Nanobody design against an OmpR/PhoB-type domain-containing protein from the Terrabacteria group

Target sequence: MYGNEGKIPLTPTEFKLLLTLAAKPGVVYSRLQLLETLEDGILNDERTVDAHISRIRKKIEDDPSDPVYIQTVYGFGYRFGDRL

Starting nanobody, numbered sequentially along the chain: QVQLVESGGGLAQAGGSLRLSCAASGRTSSAYIMAWFRQPPGKEREFVAAGTWDESFVYYADSVKGRFTISRDNAKNTVYLQMNSLKPEDTAVYYCAALNLKSASRGEQRWYWGQGTQVTVSS

Predicted structure:
């Protein structure tokens, strides 16, 4: 019984952010670099990069508190893990 | 876990059209994002287009918007890239790719790549 239940319900913004990271695995993107990929000019958006990453992790990570896809590089930003 | 085979590449004149196909086999799921990348001569591989398997979201590189369309045929497990209004700058090896988002299998890569198909656009 698998209608749309197996798909990942990403928003357009989440999809764009994930693709930015996933297209170049291992490359560390600063929060500013990632923000530039989102609807440019949204400077007061409570939906900061961190909030978007958190929502993506809840959707794609087995354990969002120990992520393997979108990794935090503390002090620098985020990257997409290529291998575990 | 998934094998991807591209076809449909070839020689086209500027302004012409080509349709690329990517047949997927092996373990497939709705959790894969299907994408097209290309590698122009002497340049790094670059993103072209991507979409979810159910076509709920699609995204195009700015350089191809309005000219290229990603689509799929569920019955054939095949993803297509319709390329219209071709330019010499579109000359590249085109790769089909799949990104697995739900299964972090030990040792398994997240991106799976096909072998590529050459597209050449003459002026």
């Amino acid at each position: 019984m698998y209608g749309n239940e197996g798909k990942i319900p990403l928003t357009p913004t989440e999809f764009k952010l994930l693709l930015t990271l996933a297209a170049k695995p291992g490359v560390v993107y600063s929060r500013l670099q990632l923000l530039e990929t989102l609807e440019d000019g949204i400077l007061n958006d409570e939906r900061t990069v961190d909030a978007h990453i958190s929502r993506i992790r809840k959707k794609i990570e087995d354990d969002p508190s120990d992520p393997v896809y979108i990794q935090t590089v503390y002090g620098f930003g985020y990257r997409f893990g290529d291998r575990l | 876990q998934v094998q991807l085979v591209e076809s449909g590449g070839g020689l086209a004149q500027a302004g012409g059209s080509l349709r690329l196909s990517c047949a997927a086999s092996g373990r497939t799921s709705s959790a894969y994002i299907m994408a097209w990348f290309r590698q122009p001569p002497g340049k790094e591989r670059e993103f072209v287009a991507a979409g979810t398997w159910d076509e709920s979201f699609v995204y195009y590189a700015d350089s191809v918007k309005g000219r290229f369309t990603i689509s799929r045929d569920n019955a054939k497990n095949t993803v297509y890239l319709q390329m219209n209004s071709l330019k010499p700058e579109d000359t590249a090896v085109y790769y089909c790719a799949a990104l697995n988002l739900k299964s972090a299998s030990r040792g398994e890569q997240r991106w799976y790549w096909g072998q590529g198909t050459q597209v050449t656009v003459s002026s």

All structures and binding effects described here were computed, and none was measured.

Candidate 1. Adding S to F at position 103 and R to Y at position 110, both in CDR3, was predicted to leave binding about the same as in the starting design. S103 had hydrogen-bonded through its backbone to target Y69, which F103 only grazed. Y110 kept the arginine's hydrogen bond to the target's V68 backbone and its packing against Y69 and F80, and also reached G81 and R83. As the pose shifted, binder Y32 engaged target I8 and L10, while binder L101 and K102 left target L18 and I8. The gains and losses may have cancelled, and the starting design remained the current lead.

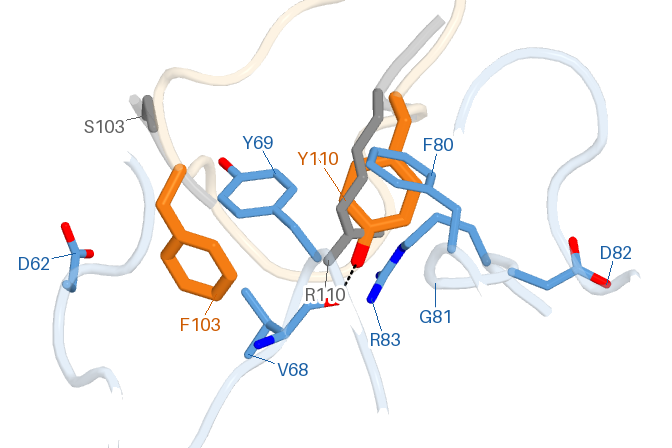
R110Y and S103F near target V68, Y69 and F80, with old side chains in gray, new ones in orange and target residues in blue. Throughout, dashed lines are the polar contacts of just the one model drawn; a bond that most other predictions lack is treated as absent in the text.

Candidate 2. For N to E at position 100 with R to P at position 110, the predicted binding outlook was positive. Position 100 bonded to target Y69 through its backbone with either side chain. P110 gave up the arginine's contacts with target V68 and Y69 and lay against P25 and F80, a nonpolar surface that plausibly suited its compact ring. The binder resettled, bringing its L99 onto target Y69 and its L101 and K102 onto target I60, with K102 making a backbone-to-backbone hydrogen bond. Binder D54 lost its salt bridge to target K7, and L101 left target L18. Neither mutation was tested alone, and the pair became the current lead.

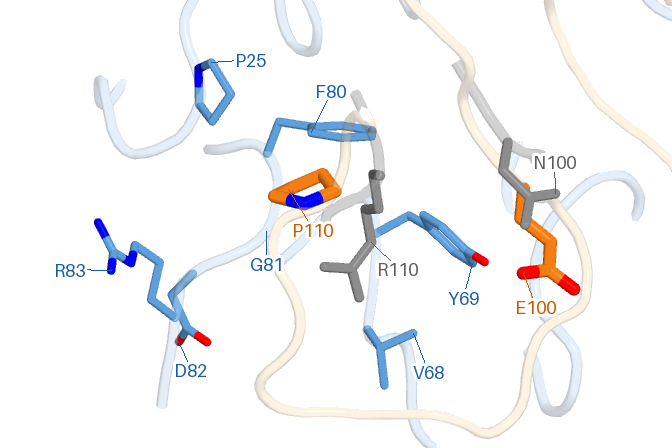
R110P and N100E near target P25, V68, Y69 and F80.

Candidate 3. The D to F mutation at position 54, in CDR2, boosted predicted affinity. D54 had rested against target K7, whereas F54 only brushed G6. Elsewhere, binder I33 gained packing against target L18 and L19, and binder R106 bonded to the target's D66 backbone, although binder S103 lost its bond to Y69. With its salt bridge already gone, the aspartate may have been dispensable, but the new ring's own contacts did not explain the gain. F54 was carried into the current lead.

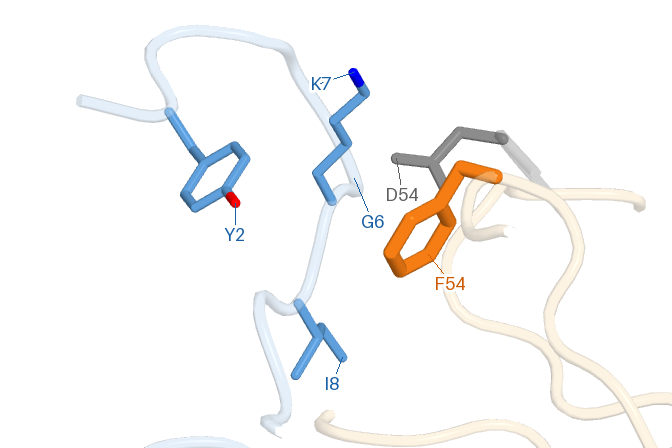
D54F near target G6, K7 and I8.

Candidate 4. Introducing S to G at position 105, in CDR3, was expected to make binding much weaker. The serine had only skimmed target L84, and the glycine made no lasting contact. The larger change was next door, where binder R106 lost its salt bridge and hydrogen bond to target D66 and its packing against V68. Glycine allows more backbone freedom and may have loosened the turn that positioned this arginine. S105 was kept.

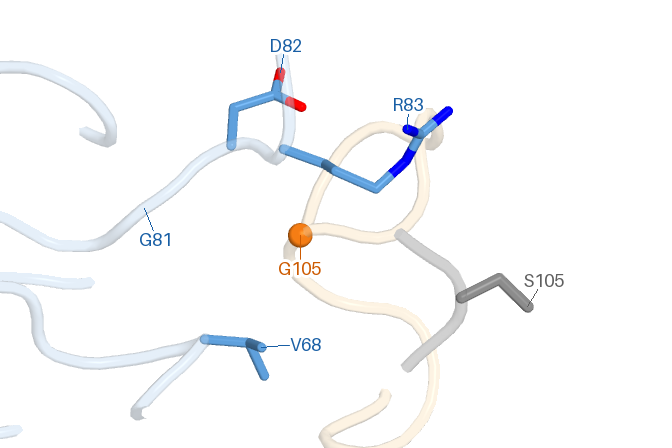
S105G near target V68 and G81 to R83, with the old binder laid onto the new pose.

Candidate 5. For A to I at position 104, also in CDR3, the computed outlook was strongly negative. The alanine had fitted against target Y69 and L84 while bonding to Y69 through its backbone. Isoleucine retained the Y69 contacts but lost L84, and the pose moved. Binder Y32 and L101 found new contacts, but binder I33, F47 and E100 lost theirs with target L19, A23 and Y69, respectively. The branched side chain was probably too bulky for this space, and A104 stayed.

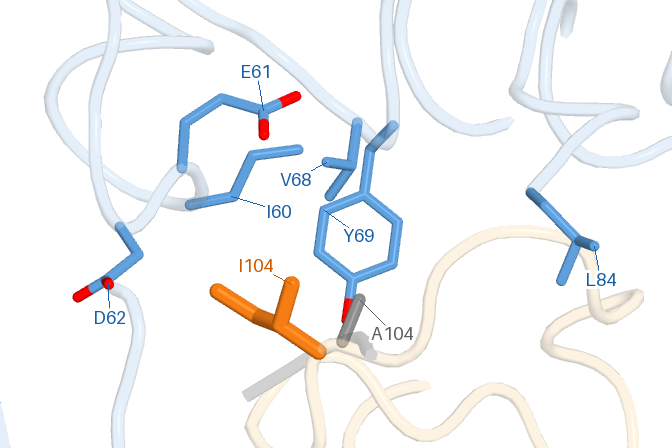
A104I near target V68, Y69 and L84.

Candidate 6. The mutations F to P at position 57, in CDR2, and W to F at position 111, in CDR3, severely compromised predicted affinity. In the current lead, F57 covered target L10, T11, P12 and F15, and W111 packed against target A22 and hydrogen-bonded to its backbone. The candidate could not be placed reliably on the target, so its contacts were unknown. Proline offers less surface than phenylalanine, and phenylalanine lacks tryptophan's ring NH donor, but this result alone could not separate the two effects. Neither mutation was kept.

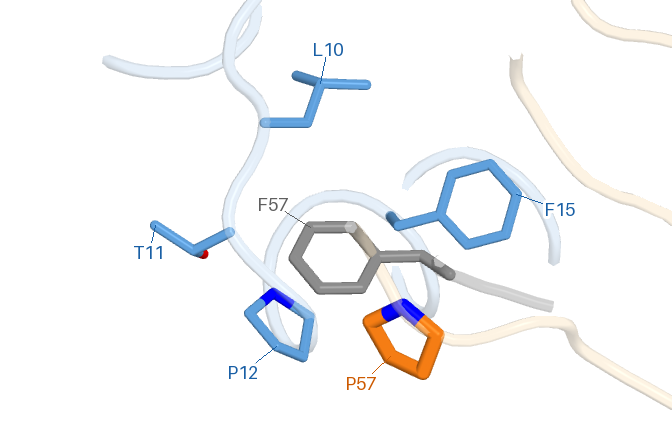
F57P near target L10, T11, P12 and F15, with the variant laid onto the earlier design's pose.

Candidate 7. Adding S to Y at position 30, in CDR1, and A to G at position 104 was predicted to weaken binding greatly. S30 had packed against target G6 and bonded to its backbone, while Y30 merely grazed E5. G104 exchanged the alanine's contacts with target Y69 and L84 for a backbone bond to D62. The pose shifted, and despite new packing by binder Y32 and L101, binder I33, E100 and K102 lost contacts with target L19, Y69 and I8. Either the lost serine hydroxyl or the lost alanine methyl could have mattered, and both mutations were dropped.

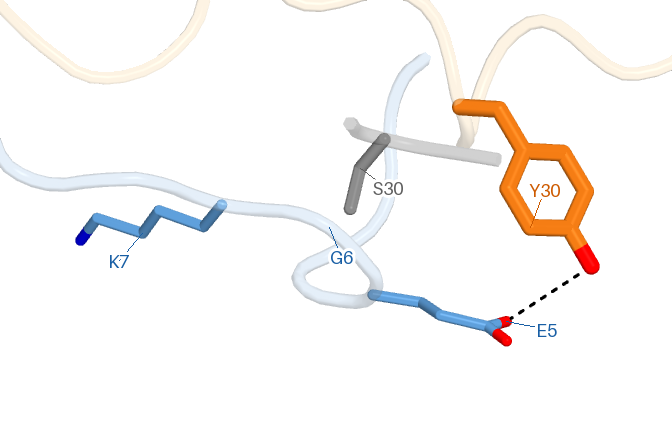
S30Y near target E5, G6 and K7.

Candidate 8. For F to L at position 57, the predicted outlook was favorable. Leucine covered the same target residues as phenylalanine, L10, T11, P12 and F15, and binder W111 gained packing against target L19. This largely nonpolar patch evidently did not need an aromatic partner, and the smaller, more flexible leucine may have let the binder seat more closely. L57 joined the current lead.

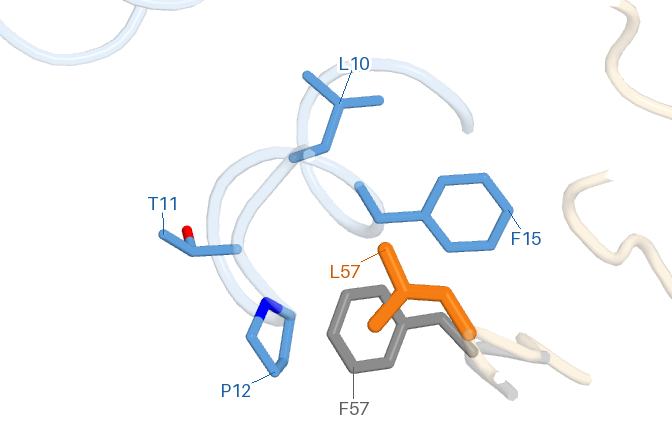
F57L against target L10, T11, P12 and F15.

Candidate 9. The V to A mutation at position 58, in CDR2, left predicted affinity essentially unchanged. Both side chains made only glancing contact with target F15, so trimming the valine probably removed little that the interface used. The current lead kept V58.

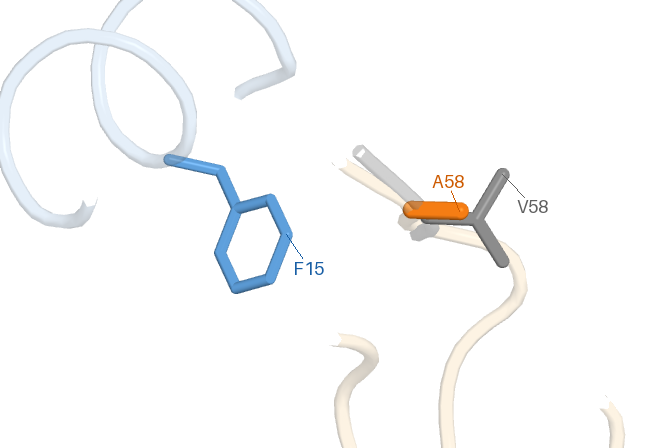
V58A near target F15.

Candidate 10. Introducing S to G at position 103 was expected to make no real difference to binding. In the current lead, the S103 backbone was again bonded to target Y69, and the glycine backbone bonded to target D62 instead. One main-chain bond apparently stood in for another, with little need for the serine side chain. The mutation was not carried forward.

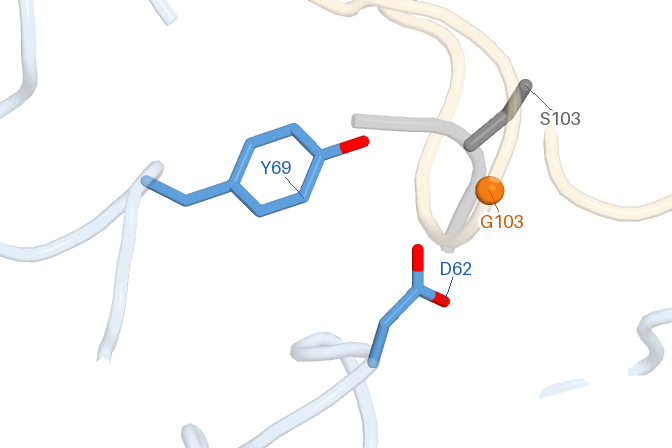
S103G near target D62 and Y69.

Candidate 11. For L to P at position 57, the computed outlook was neutral. Proline lost the leucine's contacts with target L10 and T11 but held P12 and F15, and binder A50 gained packing against F15, which may have compensated. This sequence differed from candidate 6 only in having W rather than F at position 111, which pointed to the loss of tryptophan as the cause of that earlier decline. L57 was retained.

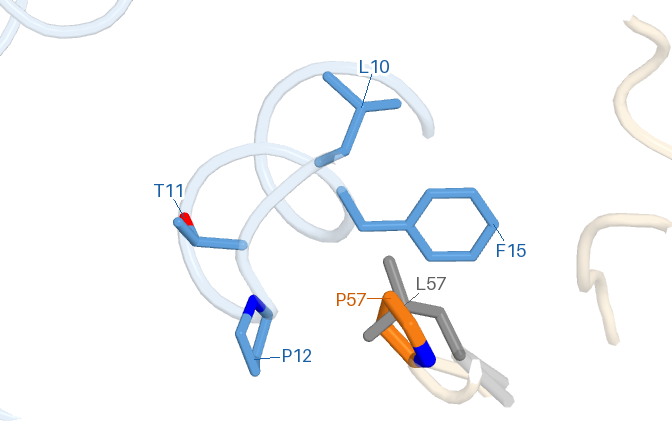
L57P near target L10, T11, P12 and F15.

Candidate 12. The mutations A to Y at position 31, in CDR1, and V to A at position 58 together spared predicted affinity without improving it. A31 had made no stable contact, whereas Y31 bonded to the target's G6 backbone and packed against G6, K7 and I8. A58 again just brushed target F15. Since that mutation had been neutral alone, the tyrosine's added contacts with this target loop seemed to be worth little. The current lead stood.

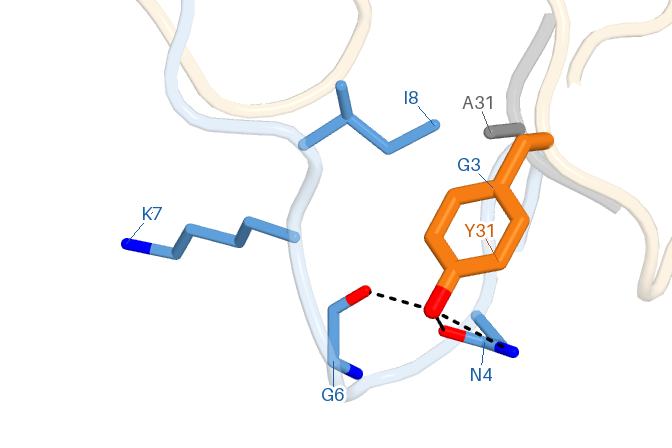
A31Y near target G6, K7 and I8.

Candidate 13. Adding G to S at position 51, in CDR2, was predicted to make binding weaker. Neither residue did more than graze target F15. However, binder I33, L57 and G107 lost contacts with target L19, T11 and R83, respectively, while binder P110 gained one with Y69. Even a small side chain here may have disturbed the binder's own packing beneath its binding surface. G51 was kept.

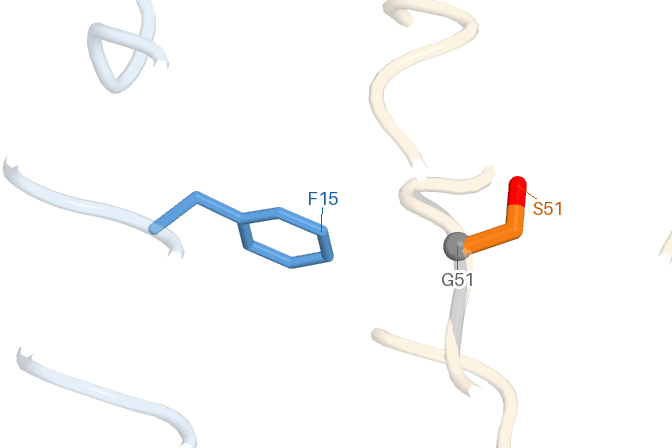
G51S near target F15.

Candidate 14. For G to F at position 51, the predicted outlook was very poor. The ring gained no real packing against target F15, and the pose changed. Binder Y32 and E55 picked up target L10, but binder E100 lost its bond to Y69, and binder K102 lost both its backbone bond and its packing with I60. The penalty exceeded that of serine, suggesting that this position had little room for any side chain. Glycine stayed.

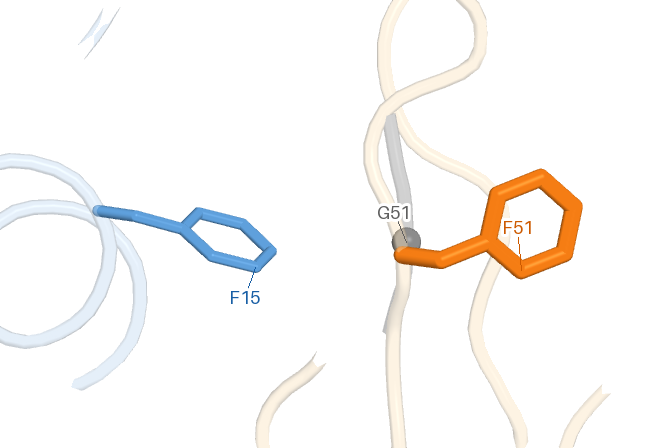
G51F near target F15.

Candidate 15. The S to V mutation at position 103 preserved predicted affinity at about the same level. Valine made the same backbone hydrogen bond to target Y69 as serine. Like the glycine result, this suggested that the position contributed mainly through its main chain. The current lead was unchanged.

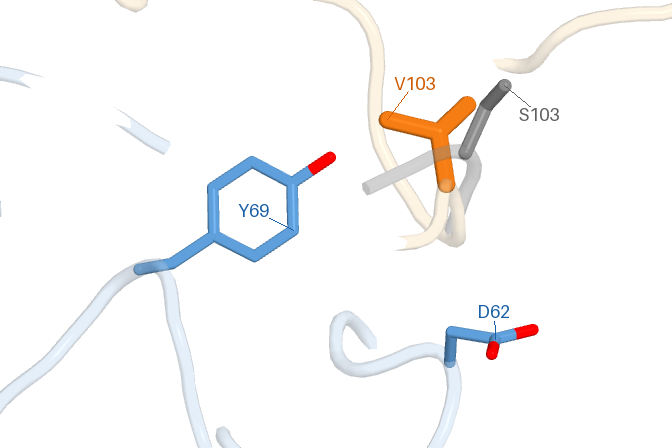
S103V near target D62 and Y69.

Candidate 16. Introducing E to W at position 55, in CDR2, was expected to make binding far weaker. The glutamate had lightly touched target P9, and the tryptophan found no steady partner. Over in CDR3, binder G107 and E108 lost their backbone hydrogen bonds to the target's terminal R83 and L84. Those losses could account for the drop, though the local contacts did not show how the mutation caused them. E55 was retained.

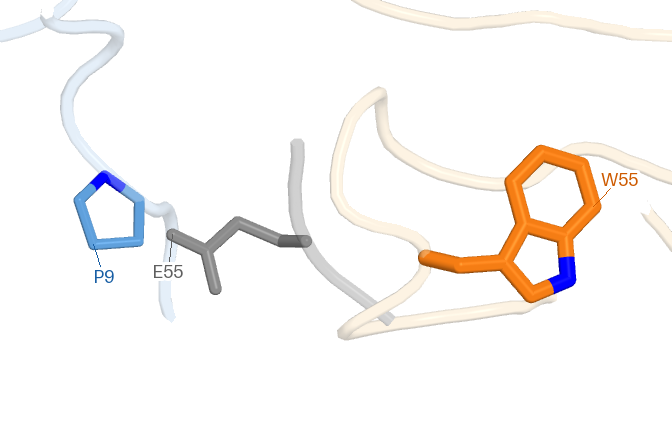
E55W near target P9.

Candidate 17. For I to L at position 33, in CDR1, with L to I at position 57, the computed outlook was strongly negative. I33 had packed against target F15, L18 and L19, and L57 against L10, T11, P12 and F15, but each replacement reached only F15. In the shifted pose, binder Y32 met target L10 and binder Y59 bonded to K16, while binder F47, E100 and K102 lost contacts with A23, Y69 and I60. The swaps changed branching without changing size, so shape probably mattered at one or both sites. Neither was adopted.

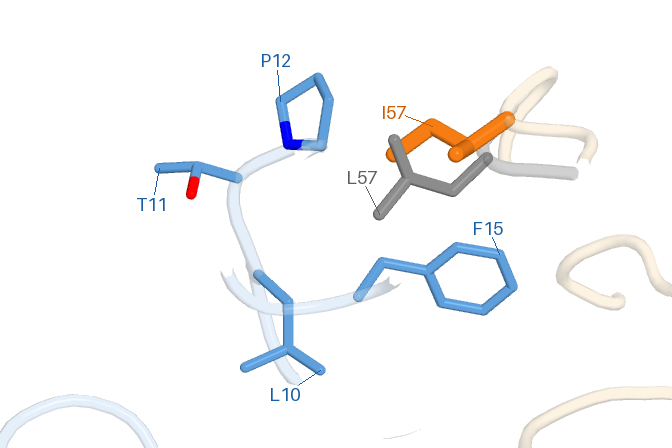
L57I near target L10, T11, P12 and F15.

The best design overall was candidate 8, which carried D to F at position 54, F to L at position 57, N to E at position 100 and R to P at position 110. Its predicted binding was far better than the starting design's, and its interface was modelled with confidence.

Final sequence: QVQLVESGGGLAQAGGSLRLSCAASGRTSSAYIMAWFRQPPGKEREFVAAGTWFESLVYYADSVKGRFTISRDNAKNTVYLQMNSLKPEDTAVYYCAALELKSASRGEQPWYWGQGTQVTVSS

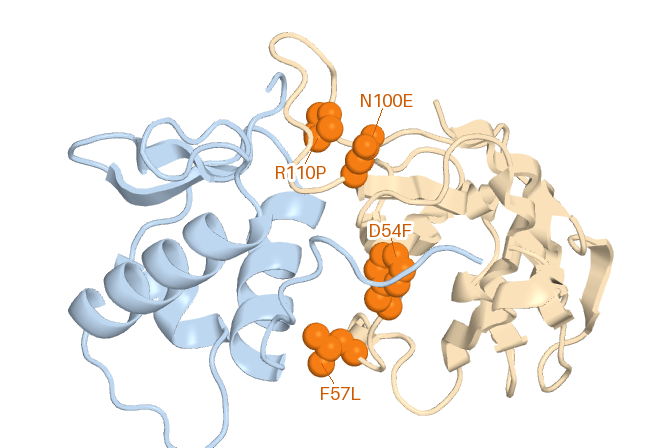
The whole final complex, with the target in pale blue, the binder in pale orange and the side chains that differ from the start as orange spheres.

Against this target, the predictions favored nonpolar cover of the helical face formed by F15, L18, L19, A22 and A23. Binder I33, F37, F47, A50, T52 and Y59 supplied it, together with W111, which also hydrogen-bonded to the target's A22 backbone. At binder position 57, beside target L10 to P12 and F15, leucine was preferred to phenylalanine and proline was tolerated. At position 54, which lay against target K7 in the final model, phenylalanine was preferred to aspartate.

The predictions also favored a CDR3 that held its shape. Its backbone bonded to target Y69 through E100 and S103, to I60 through K102, and to R83 and L84 through G107 and E108. Binder L99 and L101 packed against target Y69, F80 and I60, R106 offered a positive charge to target D66, and P110, introduced along with E100, sat against target P25 and F80.

The mutations to avoid, by these predictions, were a side chain at binder position 51, bulk at 104, glycine at 105, tryptophan at 55 and phenylalanine at 111, the last tested only alongside P57. The paired mutations at 30 and 104 and at 33 and 57 were also disfavored. Positions 31, 58 and 103 tolerated the substitutions tried but offered no predicted gain.